Substitutions in a nanobody directed at translation initiation factor IF-1

Target, translation initiation factor IF-1: MAKKDGAIEVEGRVVEPLPNAMFRIELENGHKVLAHISGKMRQHYIRILPEDRVVVELSPYDLSRGRIVYRYK

Starting nanobody (the binder), numbered sequentially: QVQLQESGGGLVQAGGSLRLSCAASGSTGIIAAMDWDRQAPGKQRELVATIQRLGRTKYADSVKGRFTISRDNAKNTVYLQMNSLKPEDTAVYYCNALELARGRPPRRYWGQGTQVTVSS

Here is the predicted structure of the unmutated complex.
Amino acid sequence: MAKKDGAIEVEGRVVEPLPNAMFRIELENGHKVLAHISGKMRQHYIRILPEDRVVVELSPYDLSRGRIVYRYK
Amino acid sequence: QVQLQESGGGLVQAGGSLRLSCAASGSTGIIAAMDWDRQAPGKQRELVATIQRLGRTKYADSVKGRFTISRDNAKNTVYLQMNSLKPEDTAVYYCNALELARGRPPRRYWGQGTQVTVSS
């Protein structure tokens, strides 16, 4: 049986950093989600700054939360 | 507010093909994913295929290599190309879409379903 959701990826813009290594991300239509940076990006010392364009992997259990898995140059 | 209009179902002989279409309208948010699910009589609904906003697709093991999900963003329409159909594919196929909108919780919308019947 195939799983209904693999993680859902969406594009967004970093609005601001938040406590506990979280970030507020605004999606294309102004919808906002909270995200942590992924462990792989942390291992590679990727810094996330306001206005960066990112891909967020949304939690299937809470679609208002996710993790940042990619940063566009 | 999202409305989904399904079409393309019908009766087909085993080995045949059908293409299902699902047109979405009325969204005030982003559509993060569009899926095809199916439900055969007496069975639980199961995911058949999904296509995400960024283009990633996934398929049920039972349809891999035979079914292809695709999208036409200009028409807000997703398709399910079903080839090499088997009697086991007989089911009502439901289109559904996940909308992320400002000011309200994410919501999944469902179409009315379209019957696919595969005769041997």
């Amino acid at each position: 049986m195939a799983k209904k959701d693999g993680a859902i990826e969406v594009e967004g813009r970093v609005v601001e950093p938040l406590p506990n290594a979280m970030f507020r991300i605004e999606l294309e239509n102004g919808h906002k989600v909270l995200a942590h940076i992924s462990g792989k990006m942390r291992q590679h010392y990727i810094r996330i700054l306001p206005e960066d364009r990112v891909v967020v992997e949304l939690s299937p259990y809470d679609l208002s939360r996710g993790r940042i898995v990619y940063r566009y140059k | 507010q999202v409305q989904l209009q399904e079409s393309g179902g019908g009766l087909v002989q085993a080995g045949g093909s059908l293409r299902l279409s699902c047109a979405a309208s009325g969204s005030t948010g982003i559509i993060a994913a569009m899926d095809w699910d199916r439900q055969a009589p007496g069975k639980q609904r199961e995911l058949v295929a999904t296509i995400q906003r960024l283009g990633r697709t996934k398929y049920a093991d039972s349809v891999k290599g035979r079914f292809t999900i695709s999208r036409d963003n200009a028409k807000n329409t997703v398709y399910l190309q079903m080839n090499s159909l088997k009697p086991e594919d007989t089911a009502v196929y439901y289109c559904n879409a996940l909308e992320l909108a400002r000011g309200r919780p994410p919501r999944r919308y469902w179409g009315q379903g379209t019957q696919v019947t595969v005769s041997s």

The structures and binding effects described here, however plausible, were computed and not measured.

Trial 1. The N96→R + L98→I + L100→R variant was predicted to bind less tightly than the starting design, the current lead. Among these CDR3 residues, N96 had grazed target K4, L98 had rested on target L63, and L100 had lain against target H31 while its backbone hydrogen-bonded to target N29. The variant could not be placed reliably. Added positive charge may have suited this partly nonpolar surface poorly, but no substitution was isolated.

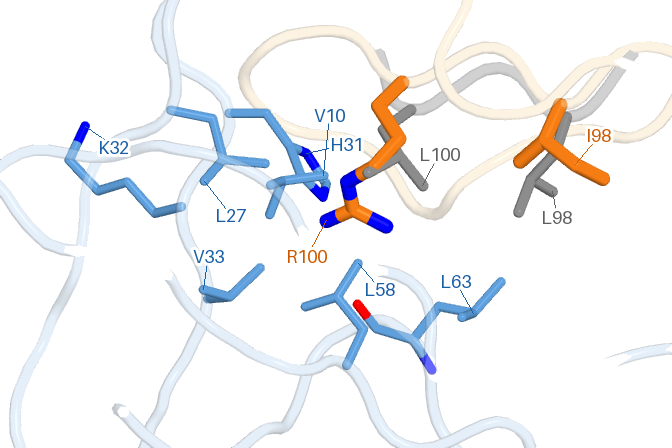
L100→R and L98→I laid onto the earlier design's pose near target L27, H31 and L63, with old side chains gray, new ones orange and target residues blue. The close-ups each come from a single predicted structure, whose polar contacts are dashed; the text follows the consensus of the predictions, so the two can differ.

Trial 2. Predicted binding by the R102→P variant resembled that of the current lead, which was retained. In CDR3, R102 had lain against target G30, and proline touched both G30 and N29. This contact apparently needed neither the length nor the charge of arginine.

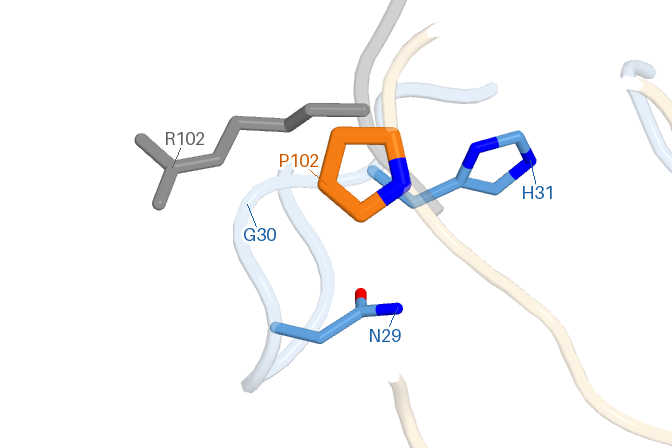
R102→P beside target N29, G30 and H31.

Trial 3. Carrying L98→I + R102→Y, the modelled complex appeared less stable than the current lead. No dependable binding arrangement emerged, leaving unclear what became of the contacts of L98 with target L63 and of R102 with target G30. L98→I had also featured in trial 1, which made its branching near the backbone a suspect, although the bulky tyrosine could equally have contributed.

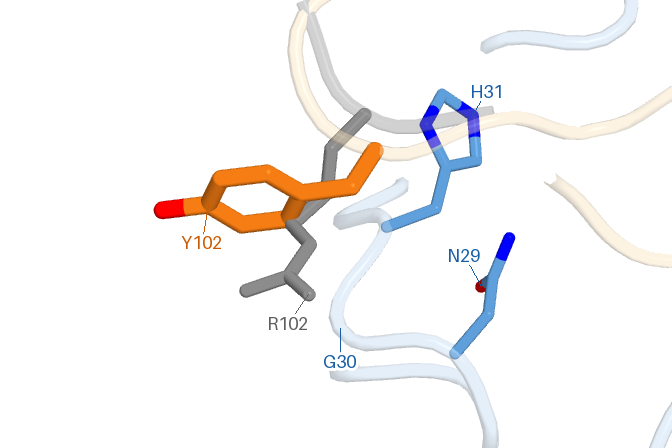
R102→Y near target N29, G30 and H31.

Trial 4. The A32→L variant was predicted to bind more tightly than the current lead and replaced it. The small CDR1 alanine had only brushed target I8 and V10, whereas leucine reached target I8, L58 and L63. The longer side chain probably filled space against this hydrophobic patch, shielding more of it from water.

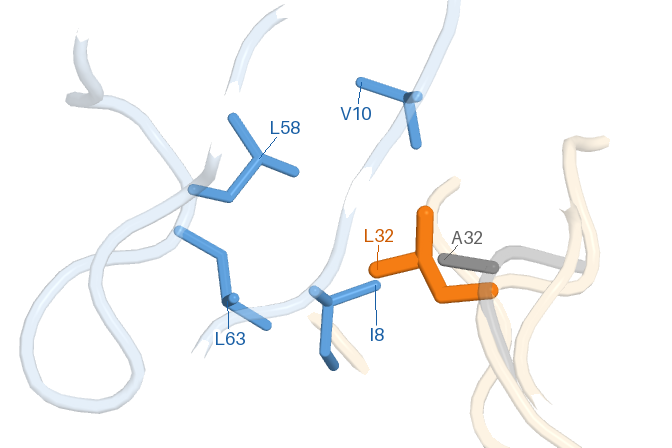
A32→L among target I8, V10, L58 and L63.

Trial 5. Computed binding by the R56→Y variant trailed that of the current lead. In CDR2, R56 had formed a salt bridge with target E9, while tyrosine found no lasting partner. Binder L32 also lost touch with target L58, and binder R102 with target H31. A neutral ring evidently could not replace a long, positive side chain opposite the glutamate.

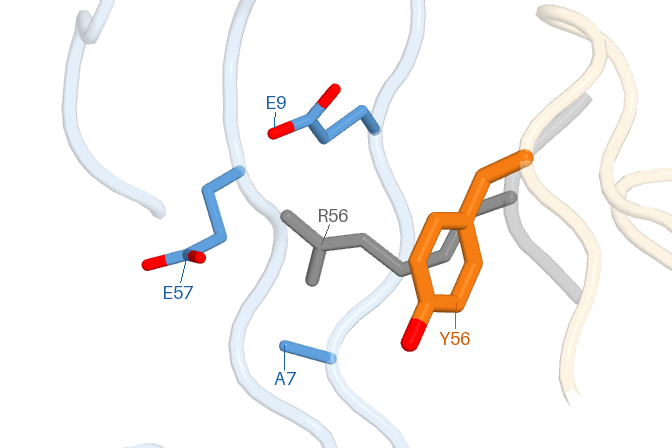
R56→Y near target A7, E9 and E57.

Trial 6. With D35→W + K58→G + L100→Y, the predicted complex appeared far less stable than the current lead. D35 in CDR1 and K58 in CDR2 had formed salt bridges with target K4 and D5, respectively, and L100 had engaged target N29 and H31. The variant's position on the target was uncertain. Removing complementary charges and adding large rings could both have hurt, but their effects were inseparable.

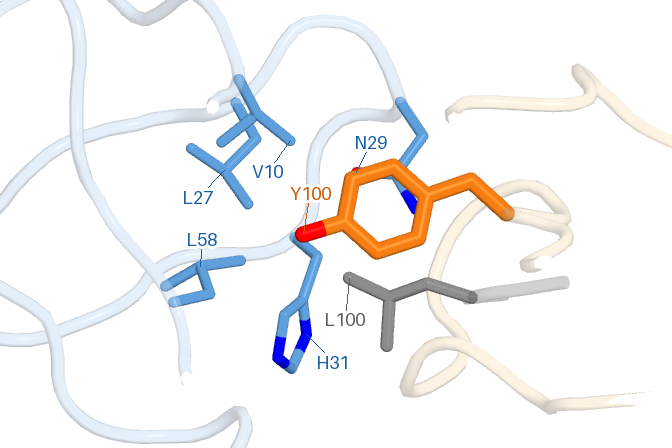
L100→Y near target V10, L27, N29, H31 and L58.

Trial 7. The D35→E variant was expected to bind less tightly than the current lead. Glutamate kept the negative charge but not aspartate's salt bridge or close contact with target K4, and the bridge from framework residue D37 to that lysine also disappeared. The extra methylene may have carried the carboxylate out of position.

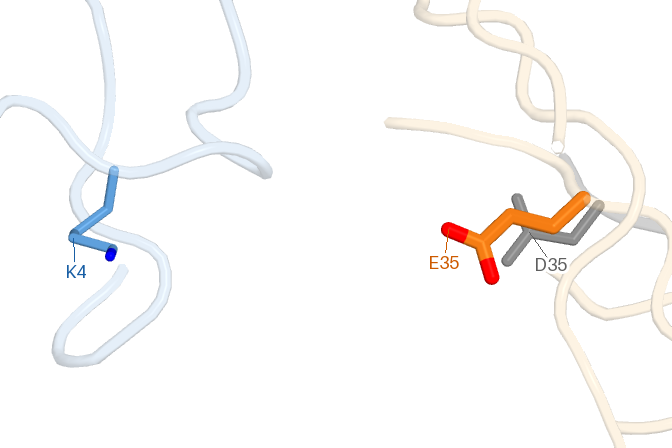
D35→E near target K4.

Trial 8. Predicted binding by the L54→H variant fell far behind that of the current lead. L54 in CDR2 had nestled against target E9, V10, E11 and V55, and with histidine no reliable arrangement was found. A flat, polar ring was presumably a poor match for the valines and the aliphatic portions of the glutamates on these strands.

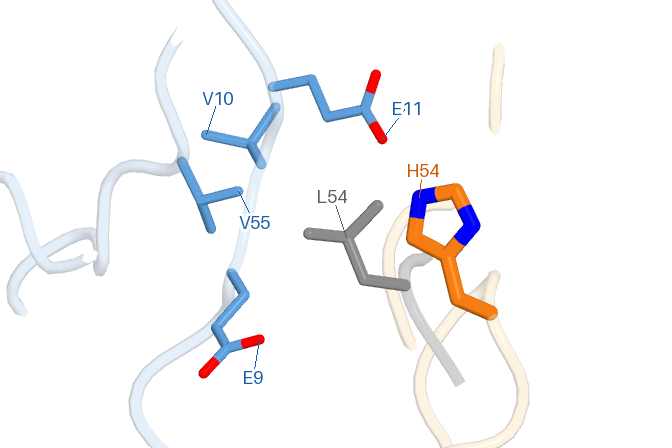
L54→H near target E9, V10, E11 and V55.

Trial 9. Carrying I30→L + Y59→F, the modelled complex appeared more stable than the current lead, and both substitutions were carried forward. Leucine at CDR1 position 30 met target L27, E28 and N29, as isoleucine had, while CDR2 position 59 held no persistent contact either way. Elsewhere, binder L98 reached target A2 and binder R108 hydrogen-bonded to the backbone of target M1, though binder L32 left target L58. The gain may have been indirect and could not be assigned to either substitution.

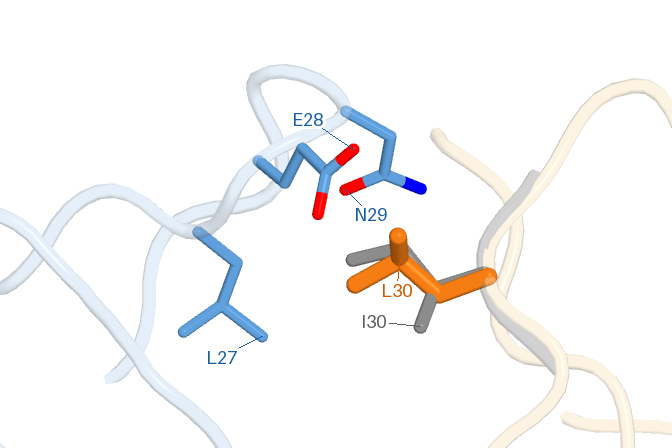
I30→L against target L27, E28 and N29.

Trial 10. The L30→I + E99→D variant was predicted to bind less tightly than the current lead. Position 30 kept its partners, and CDR3 position 99 had no regular partner before or after. Binder L32 regained target L58, and the backbone of binder G103 hydrogen-bonded to target H31. However, binder Q52 lost a hydrogen bond to the backbone of target D5, binder L98 and R102 left target A2 and N29, respectively, and R102 approached the similarly positive target K32. Contacts at the substituted positions did not explain the decline.

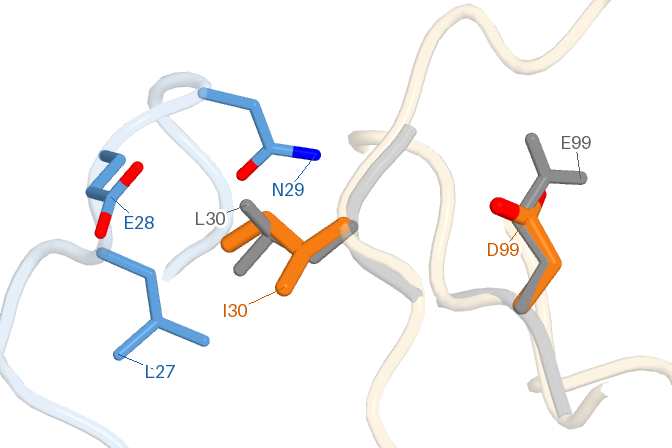
L30→I and E99→D, with target L27, E28 and N29 drawn.

Trial 11. Computed binding by the R53→I variant resembled that of the current lead, which stayed in place. This CDR2 residue exchanged a salt bridge with target E28 for nonpolar contact with target V10, and binder L100 reached target L63. Binder D35 and D37 lost their bridges to target K4, and binder T50 its hydrogen bond to target D5. The added hydrophobic contact seemed to offset the polar losses.

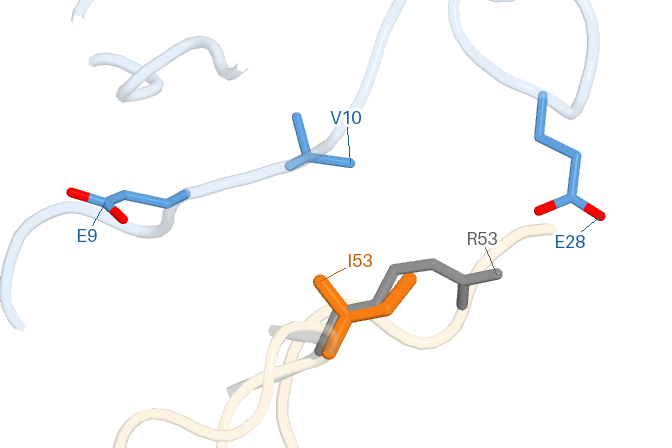
R53→I near target E9, V10 and E28.

Trial 12. With A33→T + R108→P, the predicted complex appeared much less stable than the current lead. CDR1 position 33 moved from target D5 to I8. R108 in CDR3 had hydrogen-bonded to the backbone of target M1, formed a salt bridge with D5 and lain along K4 despite their shared charge; proline kept none of this. The links from binder D37 to target K4 and binder T50 to target D5 also vanished. A loosened hold on the target's N-terminus was a plausible cause, though neither substitution was tested alone.

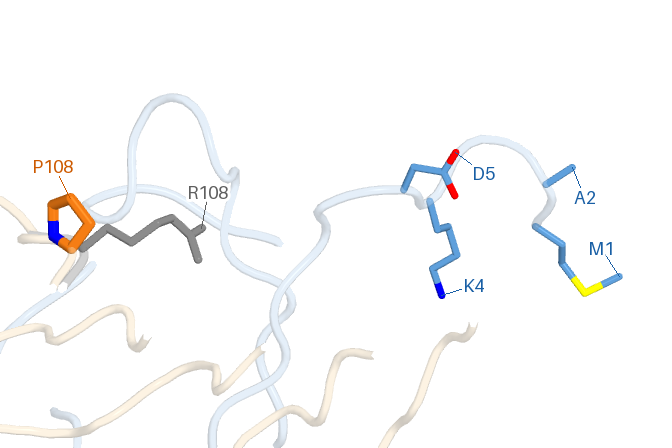
R108→P near target M1, A2, K4 and D5.

Trial 13. The N96→E + L98→F variant was expected to bind far less tightly than the current lead. N96 had hydrogen-bonded to target K4, but glutamate made no lasting contact despite its complementary charge. Phenylalanine met target I8 and L63, whereas leucine had touched A2. The nanobody settled differently, gaining nonpolar contacts such as binder L32 with target V10, but drawing binder L30 away from target L27 and N29. The ring may have been too large for the earlier arrangement.

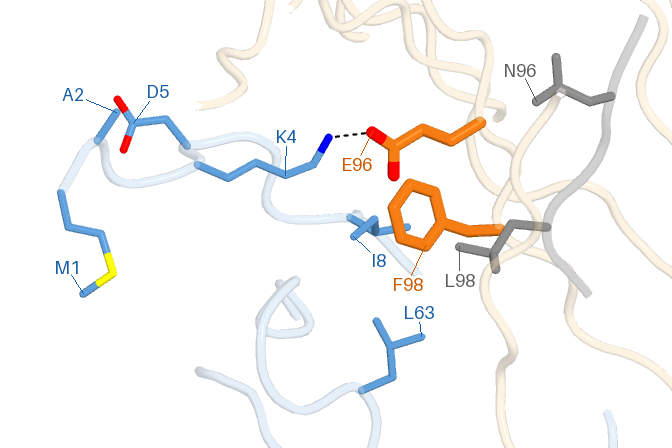
L98→F and N96→E near target M1, A2, K4, D5, I8 and L63.

Trial 14. Predicted binding by the N96→M + L98→Y variant lagged far behind that of the current lead. Methionine gave up the hydrogen bond to target K4, and position 98 moved from target A2 to I8. The nanobody was again displaced: binder L32 and L100 reached target V10 and L27, respectively, while binder D35 and D37 lost their salt bridges to K4. As in trial 13, either aromatic bulk at 98 or the loss of N96 could have been responsible.

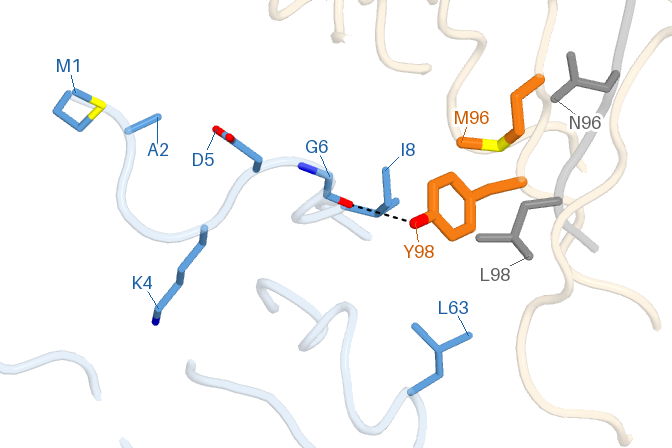
L98→Y and N96→M near target K4, D5, I8 and L63.

Trial 15. Carrying T28→S + L30→I + E99→D, the modelled complex appeared less stable than the current lead. Neither CDR1 position 28 nor position 99 engaged the target consistently before or after, and position 30 still met target L27, E28 and N29. The backbone of binder G103 gained a hydrogen bond to target H31, while binder R102 lost contact with that histidine. The result echoed trial 10, again without a clear explanation in the contacts.

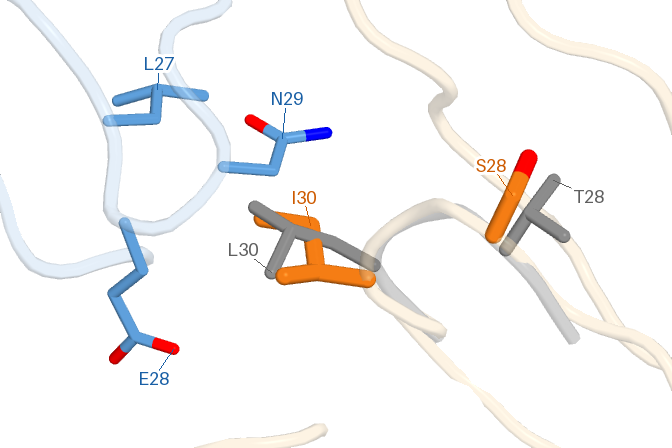
L30→I and T28→S, with target L27, E28 and N29 drawn.

Trial 16. The L30→I + R53→I + G103→D variant was predicted to bind more tightly than the current lead and succeeded it. Position 30 kept its partners, I53 traded the salt bridge with target E28 for contact with V10, and CDR3 position 103 had no stable contact as glycine or aspartate. Binder L32 gained target V10 and L58, and binder L100 gained target L63, while binder T50, N96 and L98 released target D5, K4 and A2, respectively. Fuller coverage of the hydrophobic patch may have helped, but R53→I alone had been neutral, so the credit belonged to the combination.

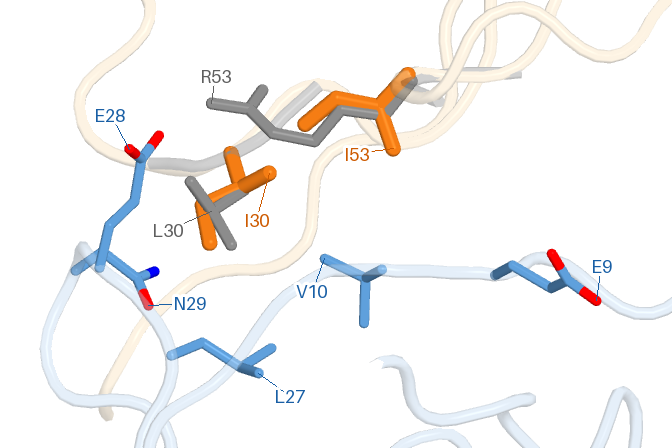
L30→I and R53→I near target E9, V10, L27, E28 and N29.

The trial 16 variant was the best overall, with a confidently modelled interface and far better predicted binding than the start. Its net substitutions were A32→L + R53→I + Y59→F + G103→D.

Final nanobody: QVQLQESGGGLVQAGGSLRLSCAASGSTGIILAMDWDRQAPGKQRELVATIQILGRTKFADSVKGRFTISRDNAKNTVYLQMNSLKPEDTAVYYCNALELARDRPPRRYWGQGTQVTVSS

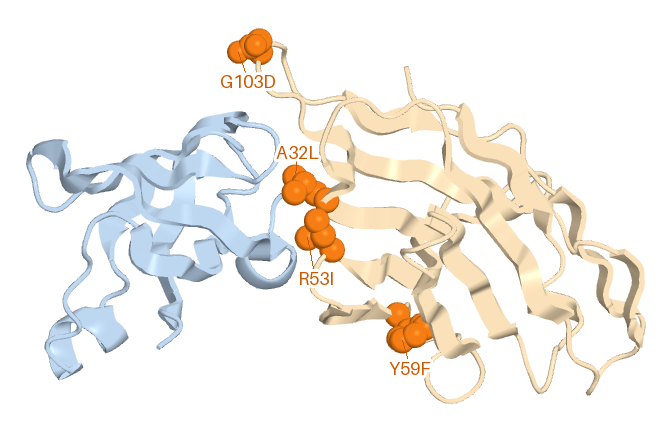
The final complex, with the target pale blue, the binder pale orange and side chains differing from the start shown as orange spheres.

The predictions favored aliphatic side chains on the target's hydrophobic surface: binder L32 against I8, V10 and L58, and binder L54 against V10 and V55. Binder I53 added contact with V10, binder L100 and P106 covered target L63, and isoleucine or leucine at binder position 30 met target L27, E28 and N29. The favored polar contacts were a salt bridge from binder R56 to target E9 and hydrogen bonds from binder Q52 to the backbone of target A7 and E9. The backbones of binder L100 and A101 also bonded to target N29 and H31, respectively, while position 102 tolerated arginine or proline.

The predictions argued against histidine at binder position 54, tyrosine at 56 and glutamate at 35. Replacing N96, L98, L100 or R108, or shortening E99, was also disfavored, although only in combinations. Overall, they favored covering the nonpolar patch without bulky rings while keeping a positive charge opposite target E9.